The target is a bacterial macro domain-containing protein.

Target sequence: MGGVSNDNVELVEIAICTDPWETVEVDAFVCPTNSEGRLSEYPGSKIRKLAGIDVETPVAQHAPIAVGAAVVTPAGNMRAKHLVHVPNTEAPGGKVQVEDVLRATAAALVACQVKGFGSVAIPLMGAFENGIPAEEAARAIHGEIRAFRATQPLRVLLLAKDMDELEVFEMAIETAT

Starting minibinder sequence: MSHTVYIARLKKDGTPNIVEAKEDEITDEVALKILEELYEDDPEEREEFIEEYGATVEGLRNHFGWVIDDDDN

The predicted pose of the binder on its target:
């Protein structure tokens, strides 16, 4: 279906992106944080390295940050225009639950809507430190995006760092009816 | 300075209902007004929420989306 038009029934476009994160140009780059506003765990720690340590300062000022909240900041040295920080657990060192991933994804999407962002990059979050299985995290992320009723066009890039993550996102998309 | 915050409830059809406020202006009295807006489509569920959790700032922070805008470059 060439030149997909906005038929008033679908405003969200989803693609899987395998580009290096430092080259990704989007309005918002989603950054999993902990409830203390620190980017100490992957994938947040990779984003901190790319963006610079200073991006963490404004986030920490809002701690404690609950799951379901989002903090929008500048993106430092990254090519994205903004970071959208979303906690994946209620407590540092806590076990990630599927509900946490759902709520973090929803928070990122709401942030995009209120800020008028047209593009967002989302890493496979919730599947690492004390995480849930990657397949379950991918299904939660994708499912929340599909359930979201955007009021303006939004392009979502699901960031896959390797072939395993690519397959996990592909399966999540394929098995959603 | 006080930051803009957006408090959000996703309705059952997936659309967000969003209330904009200044973070330091949200008191418990204001929280009730925010809940009235968030639940405009479902007053019965609002009353159940208030009965369970009260109309408080802490209740809002713990049960709804909360977008803090800290990007004023």
């Amino acid at each position: 279906m060439g030149g997909v038009s906005n038929d008033n029934v679908e405003l969200v476009e989803i693609a899987i992106c395998t580009d290096p994160w430092e080259t990704v140009e989007v309005d918002a780059f989603v950054c999993p944080t902990n409830s203390e506003g620190r980017l100490s765990e992957y994938p947040g720690s990779k984003i901190r390295k790319l963006a610079g340590i200073d991006v963490e300062t404004p986030v920490a000022q809002h701690a404690p940050i609950a799951v379901g909240a989002a903090v929008v900041t500048p993106a430092g040295n990254m090519r994205a225009k903004h970071l959208v920080h979303v906690p994946n657990t209620e407590a540092p060192g806590g076990k990630v639950q599927v509900e946490d991933v759902l709520r973090a994804t929803a928070a990122a999407l709401v942030a995009c809507q209120v800020k008028g962002f047209g593009s967002v990059a989302i890493p496979l979050m919730g599947a690492f430190e004390n995480g849930i299985p990657a397949e379950e995290a991918a299904r939660a992320i994708h499912g929340e995006i599909r359930a979201f009723r955007a009021t303006q066009p939004l392009r979502v890039l699901l960031l896959a760092k390797d072939m395993d993550e690519l397959e996990v996102f592909e399966m999540a998309i394929e098995t959603a009816t | 300075m006080s930051h803009t915050v957006y408090i959000a409830r996703l309705k059952k059809d997936g659309t967000p209902n969003i209330v904009e406020a200044k973070e330091d202006e949200i008191t418990d009295e204001v929280a009730l007004k925010i809940l009235e807006e968030l639940y405009e489509d479902d007053p019965e569920e609002r009353e159940e929420f208030i009965e369970e959790y009260g109309a408080t700032v802490e209740g809002l922070r713990n049960h709804f989306g909360w977008v803090i805008d800290d990007d004023d470059n």

All the structures here are predictions, and each effect on binding is a computed assessment of the modelled interface, not a measurement.

The first candidate, I68V, is about as likely to bind as the starting design, by the model. Binder Ile68 sits in the third strand, where its backbone hydrogen-bonds to target Ala70 and Val72 and its side chain rests against target His62 and Val71. Valine keeps all of these contacts. It is one carbon shorter but still hydrophobic and branched at the beta carbon, which probably explains the tolerance. The starting design remains the baseline.

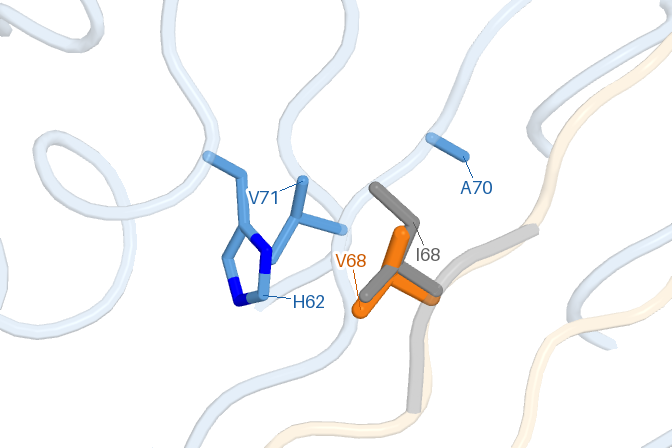
I68V is shown with the old side chain in gray, the new one in orange, and target His62, Ala70 and Val71 in blue. These views use one predicted model apiece and draw its polar contacts as dashes; a bond that most other predictions lack is treated as absent in the text.

V67W, one position earlier in that strand, makes binding less likely in the model. Binder Val67 fits against a hydrophobic helical patch formed by target Val110, Ala111 and Val114. The tryptophan instead lies against target Val71 and pairs its backbone with target Ala70, while binder Ile68 loses its own contact with that valine. The indole seems too large for the original site, forcing the strand to sit differently. The mutation is dropped.

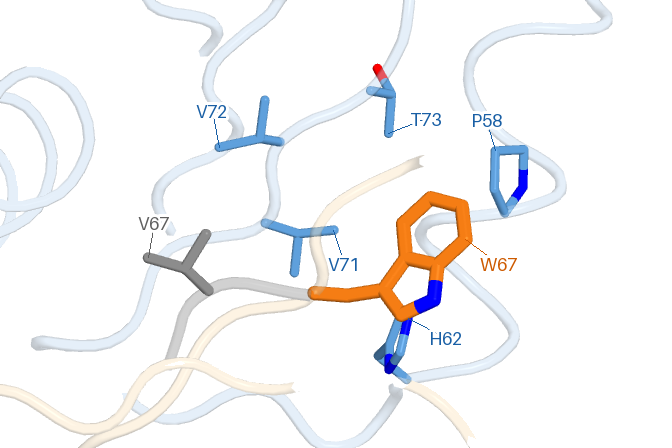
V67W is shown with the old binder laid onto the new pose, beside target Pro58, His62, Val71, Val72 and Thr73.

With W66Y, the model finds the design more likely to bind. Either aromatic residue at this third-strand position lies against target Ala69 and makes backbone hydrogen bonds to target Gly68 and Ala70, so the local contacts do not explain the difference. Elsewhere, binder Arg61 in the third helix gains a hydrogen bond to the backbone of target His62. The smaller ring may let neighboring parts of the binder settle more favorably. This candidate becomes the baseline.

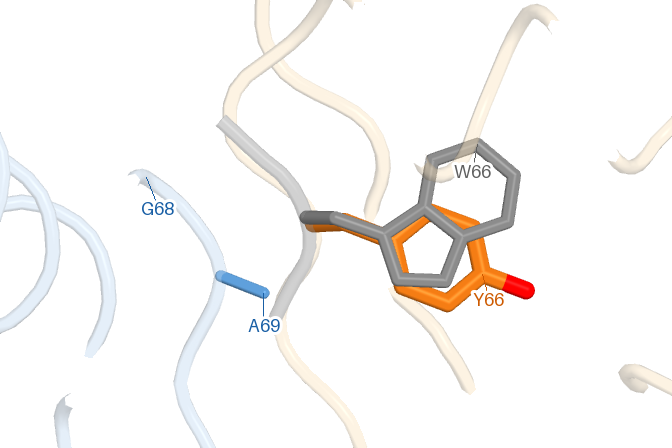
W66Y appears beside target Gly68 and Ala69.

D70I lowers the predicted likelihood of binding. Binder Asp70, in the loop just past the third strand, hydrogen-bonds to target His62 and pairs its backbone with target Val72. Isoleucine keeps the backbone bond and trades the polar interaction for packing against target Pro58, His62, Val71 and Thr73. Among other shifts, binder His3 loses contact with target His62, and binder Val67 with target Val114. The added hydrophobic surface apparently cannot repay these losses, and the aspartate stays.

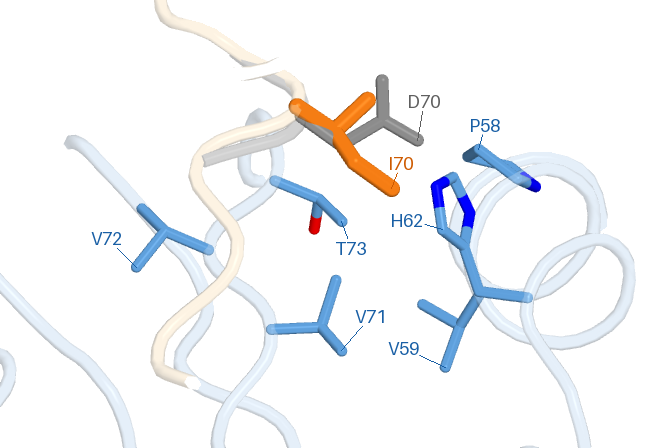
D70I is seen among target Pro58, Val59, His62, Val71, Val72 and Thr73.

The D70A candidate is also less likely to bind than the baseline, according to the model. Alanine preserves the backbone bond to target Val72, but its methyl group cannot hydrogen-bond to target His62. Since a small and a large nonpolar residue both fall short here, the simplest reading is that the aspartate's bond to the histidine matters. The baseline is unchanged.

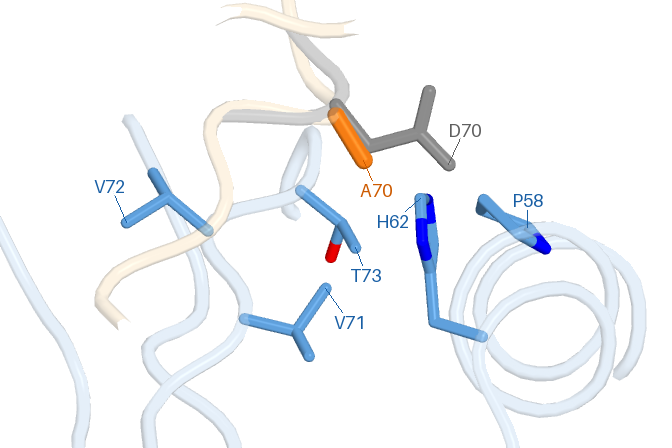
D70A is shown near target Pro58, His62, Val71, Val72 and Thr73.

I68N leaves the design far less likely to bind in the model. Where isoleucine covered target His62 and Val71 and paired with the target strand, the asparagine variant cannot be placed with confidence, so there are no new contacts to interpret. A polar amide is plausibly a poor partner for the target valine, and asparagine is also less inclined to form a strand. It is not carried forward.

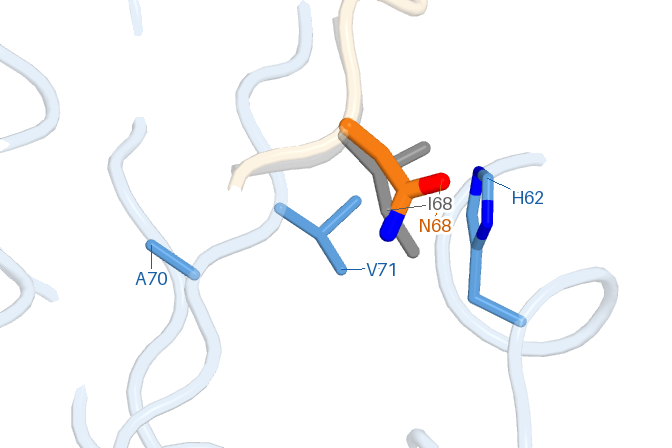
I68N is drawn with target His62, Ala70 and Val71.

For I68A, the predicted chance of binding falls sharply from the baseline. Alanine retains the backbone bonds to target Ala70 and Val72 and still touches target His62, but it no longer reaches target Val71. Binder Val67 also loses target Val114, and contacts gained by binder Ala8 and Leu10 do not rescue the design. Backbone pairing alone appears insufficient without a side chain that covers the target valine, so Ile68 is retained.

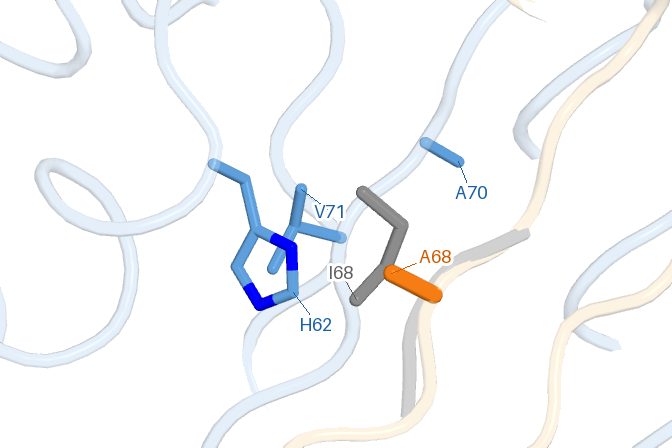
I68A appears alongside target His62, Ala70 and Val71.

The model rates I68L less likely to bind. Leucine meets target His62 and Val71 just as isoleucine does, and the backbone pairing survives. Elsewhere, binder Arg61 loses its bond to the backbone of target His62, while some packing is gained at target Val110 and Phe148. Leucine matches isoleucine in size but branches one carbon farther out. Given that valine is tolerated, this suggests a preference for beta branching, which favors an extended strand. The baseline stands.

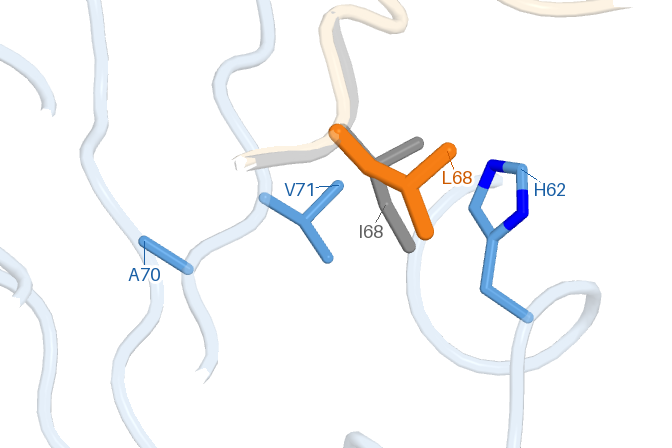
I68L is shown against target His62, Ala70 and Val71.

F64M makes the design far more likely to bind, by the model. In the loop leading into the third strand, binder Phe64 only grazes target Gly68, and methionine does little more, brushing target Gly68 and Arg103. Such faint contacts do not account for so large an effect. Farther away, binder Ala8 picks up target Val110, binder Leu10 meets target Phe148, and binder Gly14 forms a backbone hydrogen bond with target Arg149. Replacing a rigid ring with a flexible chain may help the first two strands seat against the target. Met64 joins Tyr66 in the baseline.

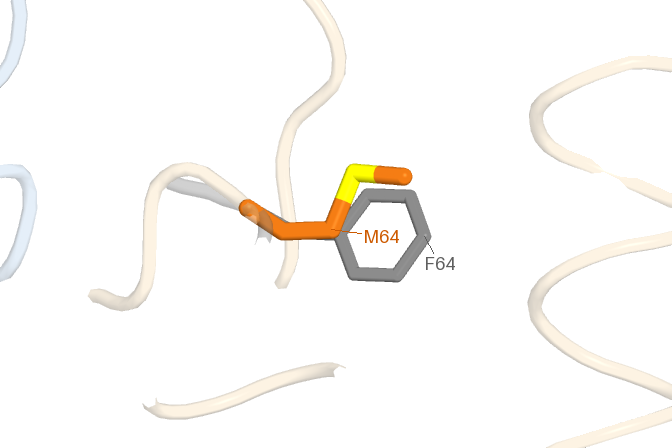
F64M is shown in close-up, with no target residue near enough to be drawn.

Tried again on this baseline, I68L once more reduces the modelled likelihood of binding. The packing against target His62 and Val71 and the backbone bonds to target Ala70 and Val72 all persist, so the contacts offer no explanation. This time nothing is lost at binder Arg61, which strengthens the inference that side-chain shape or strand preference is responsible. Isoleucine stays.

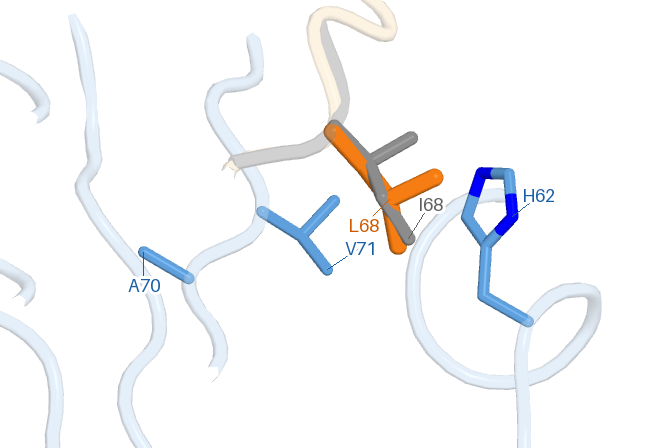
I68L in the Met64 background is drawn with target His62, Ala70 and Val71.

Binding becomes more likely in the model with G65L. Binder Gly65, at the start of the third strand, has no side chain and makes only glancing contact with target Gly68. Leucine packs against that residue and reaches Ala106 and Ala107 on the target helix, while binder Ile18 gains contact with target Val110. The target's glycine and alanines probably leave room that a larger aliphatic group can fill. The mutation is added to the baseline.

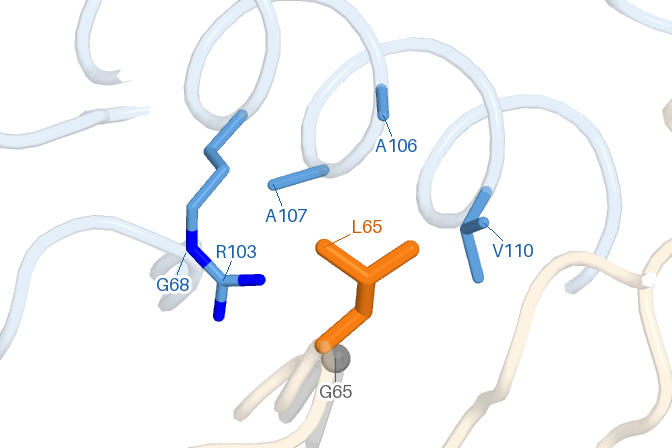
G65L is seen with target Gly68, Arg103, Ala106, Ala107 and Val110.

L65A gives a candidate that the model considers less likely to bind. Alanine gives up the packing against target Ala106 and Ala107 and merely skims target Gly68 and Val110, and binder Ile18 loses its contact with the latter. A new hydrogen bond from the backbone of binder Asn62 to target Arg103 does not make up the difference. Leucine's advantage therefore seems to come from its reach, beyond simply replacing a flexible glycine, and it is kept.

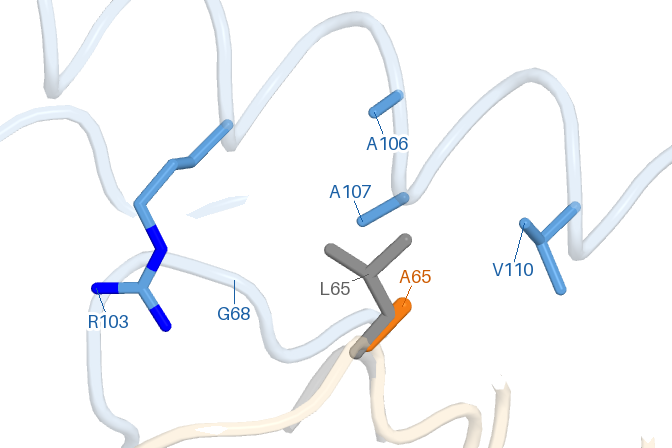
L65A is shown beside target Gly68, Arg103, Ala106, Ala107 and Val110.

In the binder's first strand, Y6M makes predicted binding less likely. Tyrosine and methionine both lie against target Val114, so no lost contact accounts for the result. The flat, rigid ring may cover the valine better or help support the binder's own sheet, though that is conjecture. Tyr6 remains in the baseline.

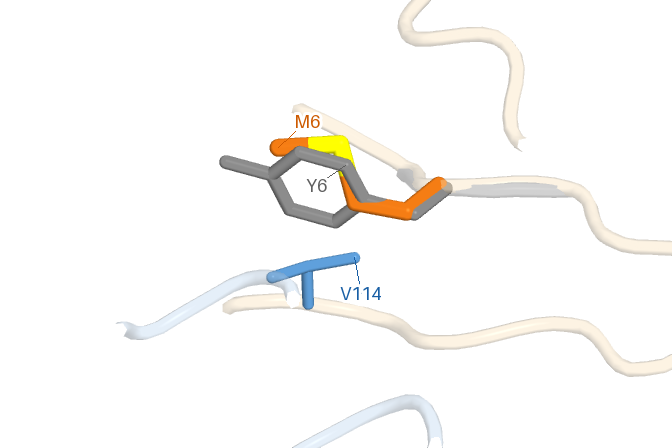
Y6M appears next to target Val114.

A8G, in the same strand, leaves the modelled likelihood of binding essentially unchanged. The methyl group of binder Ala8 touches target Val110, whereas glycine has no consistent contact with the target. That small interaction seems dispensable, perhaps because binder Ile18 and Val67 also cover the same valine. With nothing gained, the baseline keeps alanine.

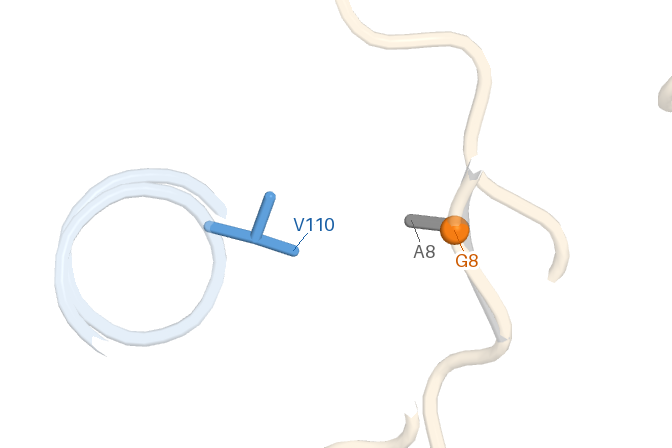
A8G is drawn with target Val110.

By the model, L65I is about as likely to bind as the baseline. Isoleucine holds on to target Ala106 and Ala107 and exchanges leucine's contact with target Gly68 for one with target Val110. Binder position 65 thus appears to need hydrophobic bulk that reaches the helix, without the sensitivity to branching seen at binder position 68. Leucine is retained.

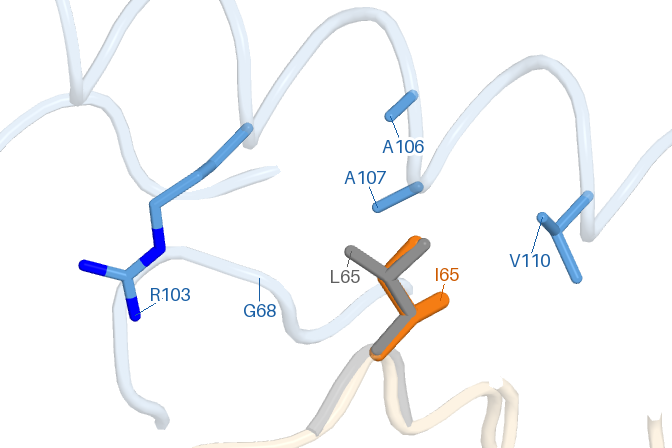
L65I is shown among target Gly68, Arg103, Ala106, Ala107 and Val110.

The best design overall carries F64M/G65L/W66Y. The model finds it far more likely to bind than the starting design and predicts its interface with confidence.

Final sequence: MSHTVYIARLKKDGTPNIVEAKEDEITDEVALKILEELYEDDPEEREEFIEEYGATVEGLRNHMLYVIDDDDN

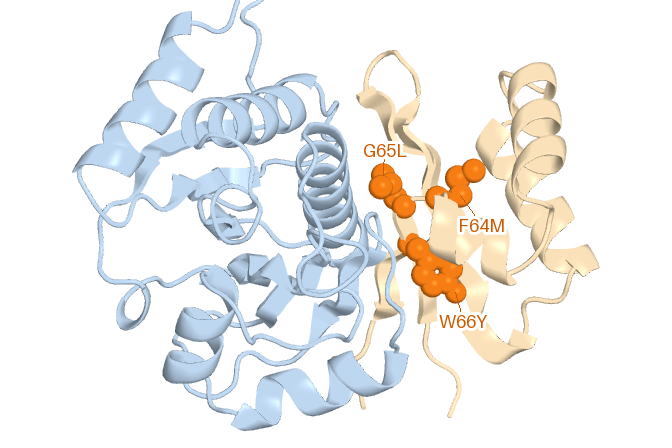
The whole final complex is shown with the target in pale blue, the binder in pale orange, and the side chains that differ from the start as orange spheres.

For this target, the predictions favor a binder strand that pairs its backbone with target Gly68, Ala70 and Val72 and carries well-fitted side chains on both faces. Toward the target helix, binder position 65 does best with leucine or isoleucine against target Ala106 and Ala107, and binder position 67 with a compact valine against target Val110 and Ala111. On the other face, binder position 68 calls for a beta-branched hydrophobic residue, isoleucine or valine, over target His62 and Val71, and binder position 66 prefers tyrosine to tryptophan.

In the binder's flanking loops, the predictions strongly favor methionine over phenylalanine at position 64, probably for an indirect reason, and they favor an aspartate at position 70 that can hydrogen-bond to target His62. Binder position 6 does better with tyrosine than methionine against target Val114, while position 8 accepts alanine or glycine. Binder Asp69 forms a salt bridge with target Lys115 and binder Asp71 hydrogen-bonds to target His82, though no candidate tests their importance. The binder substitutions to avoid, by the model, are glycine or alanine at 65, a bulky tryptophan at 67, leucine and especially alanine or asparagine at 68, and nonpolar replacements for Asp70, even one that touches more of the target.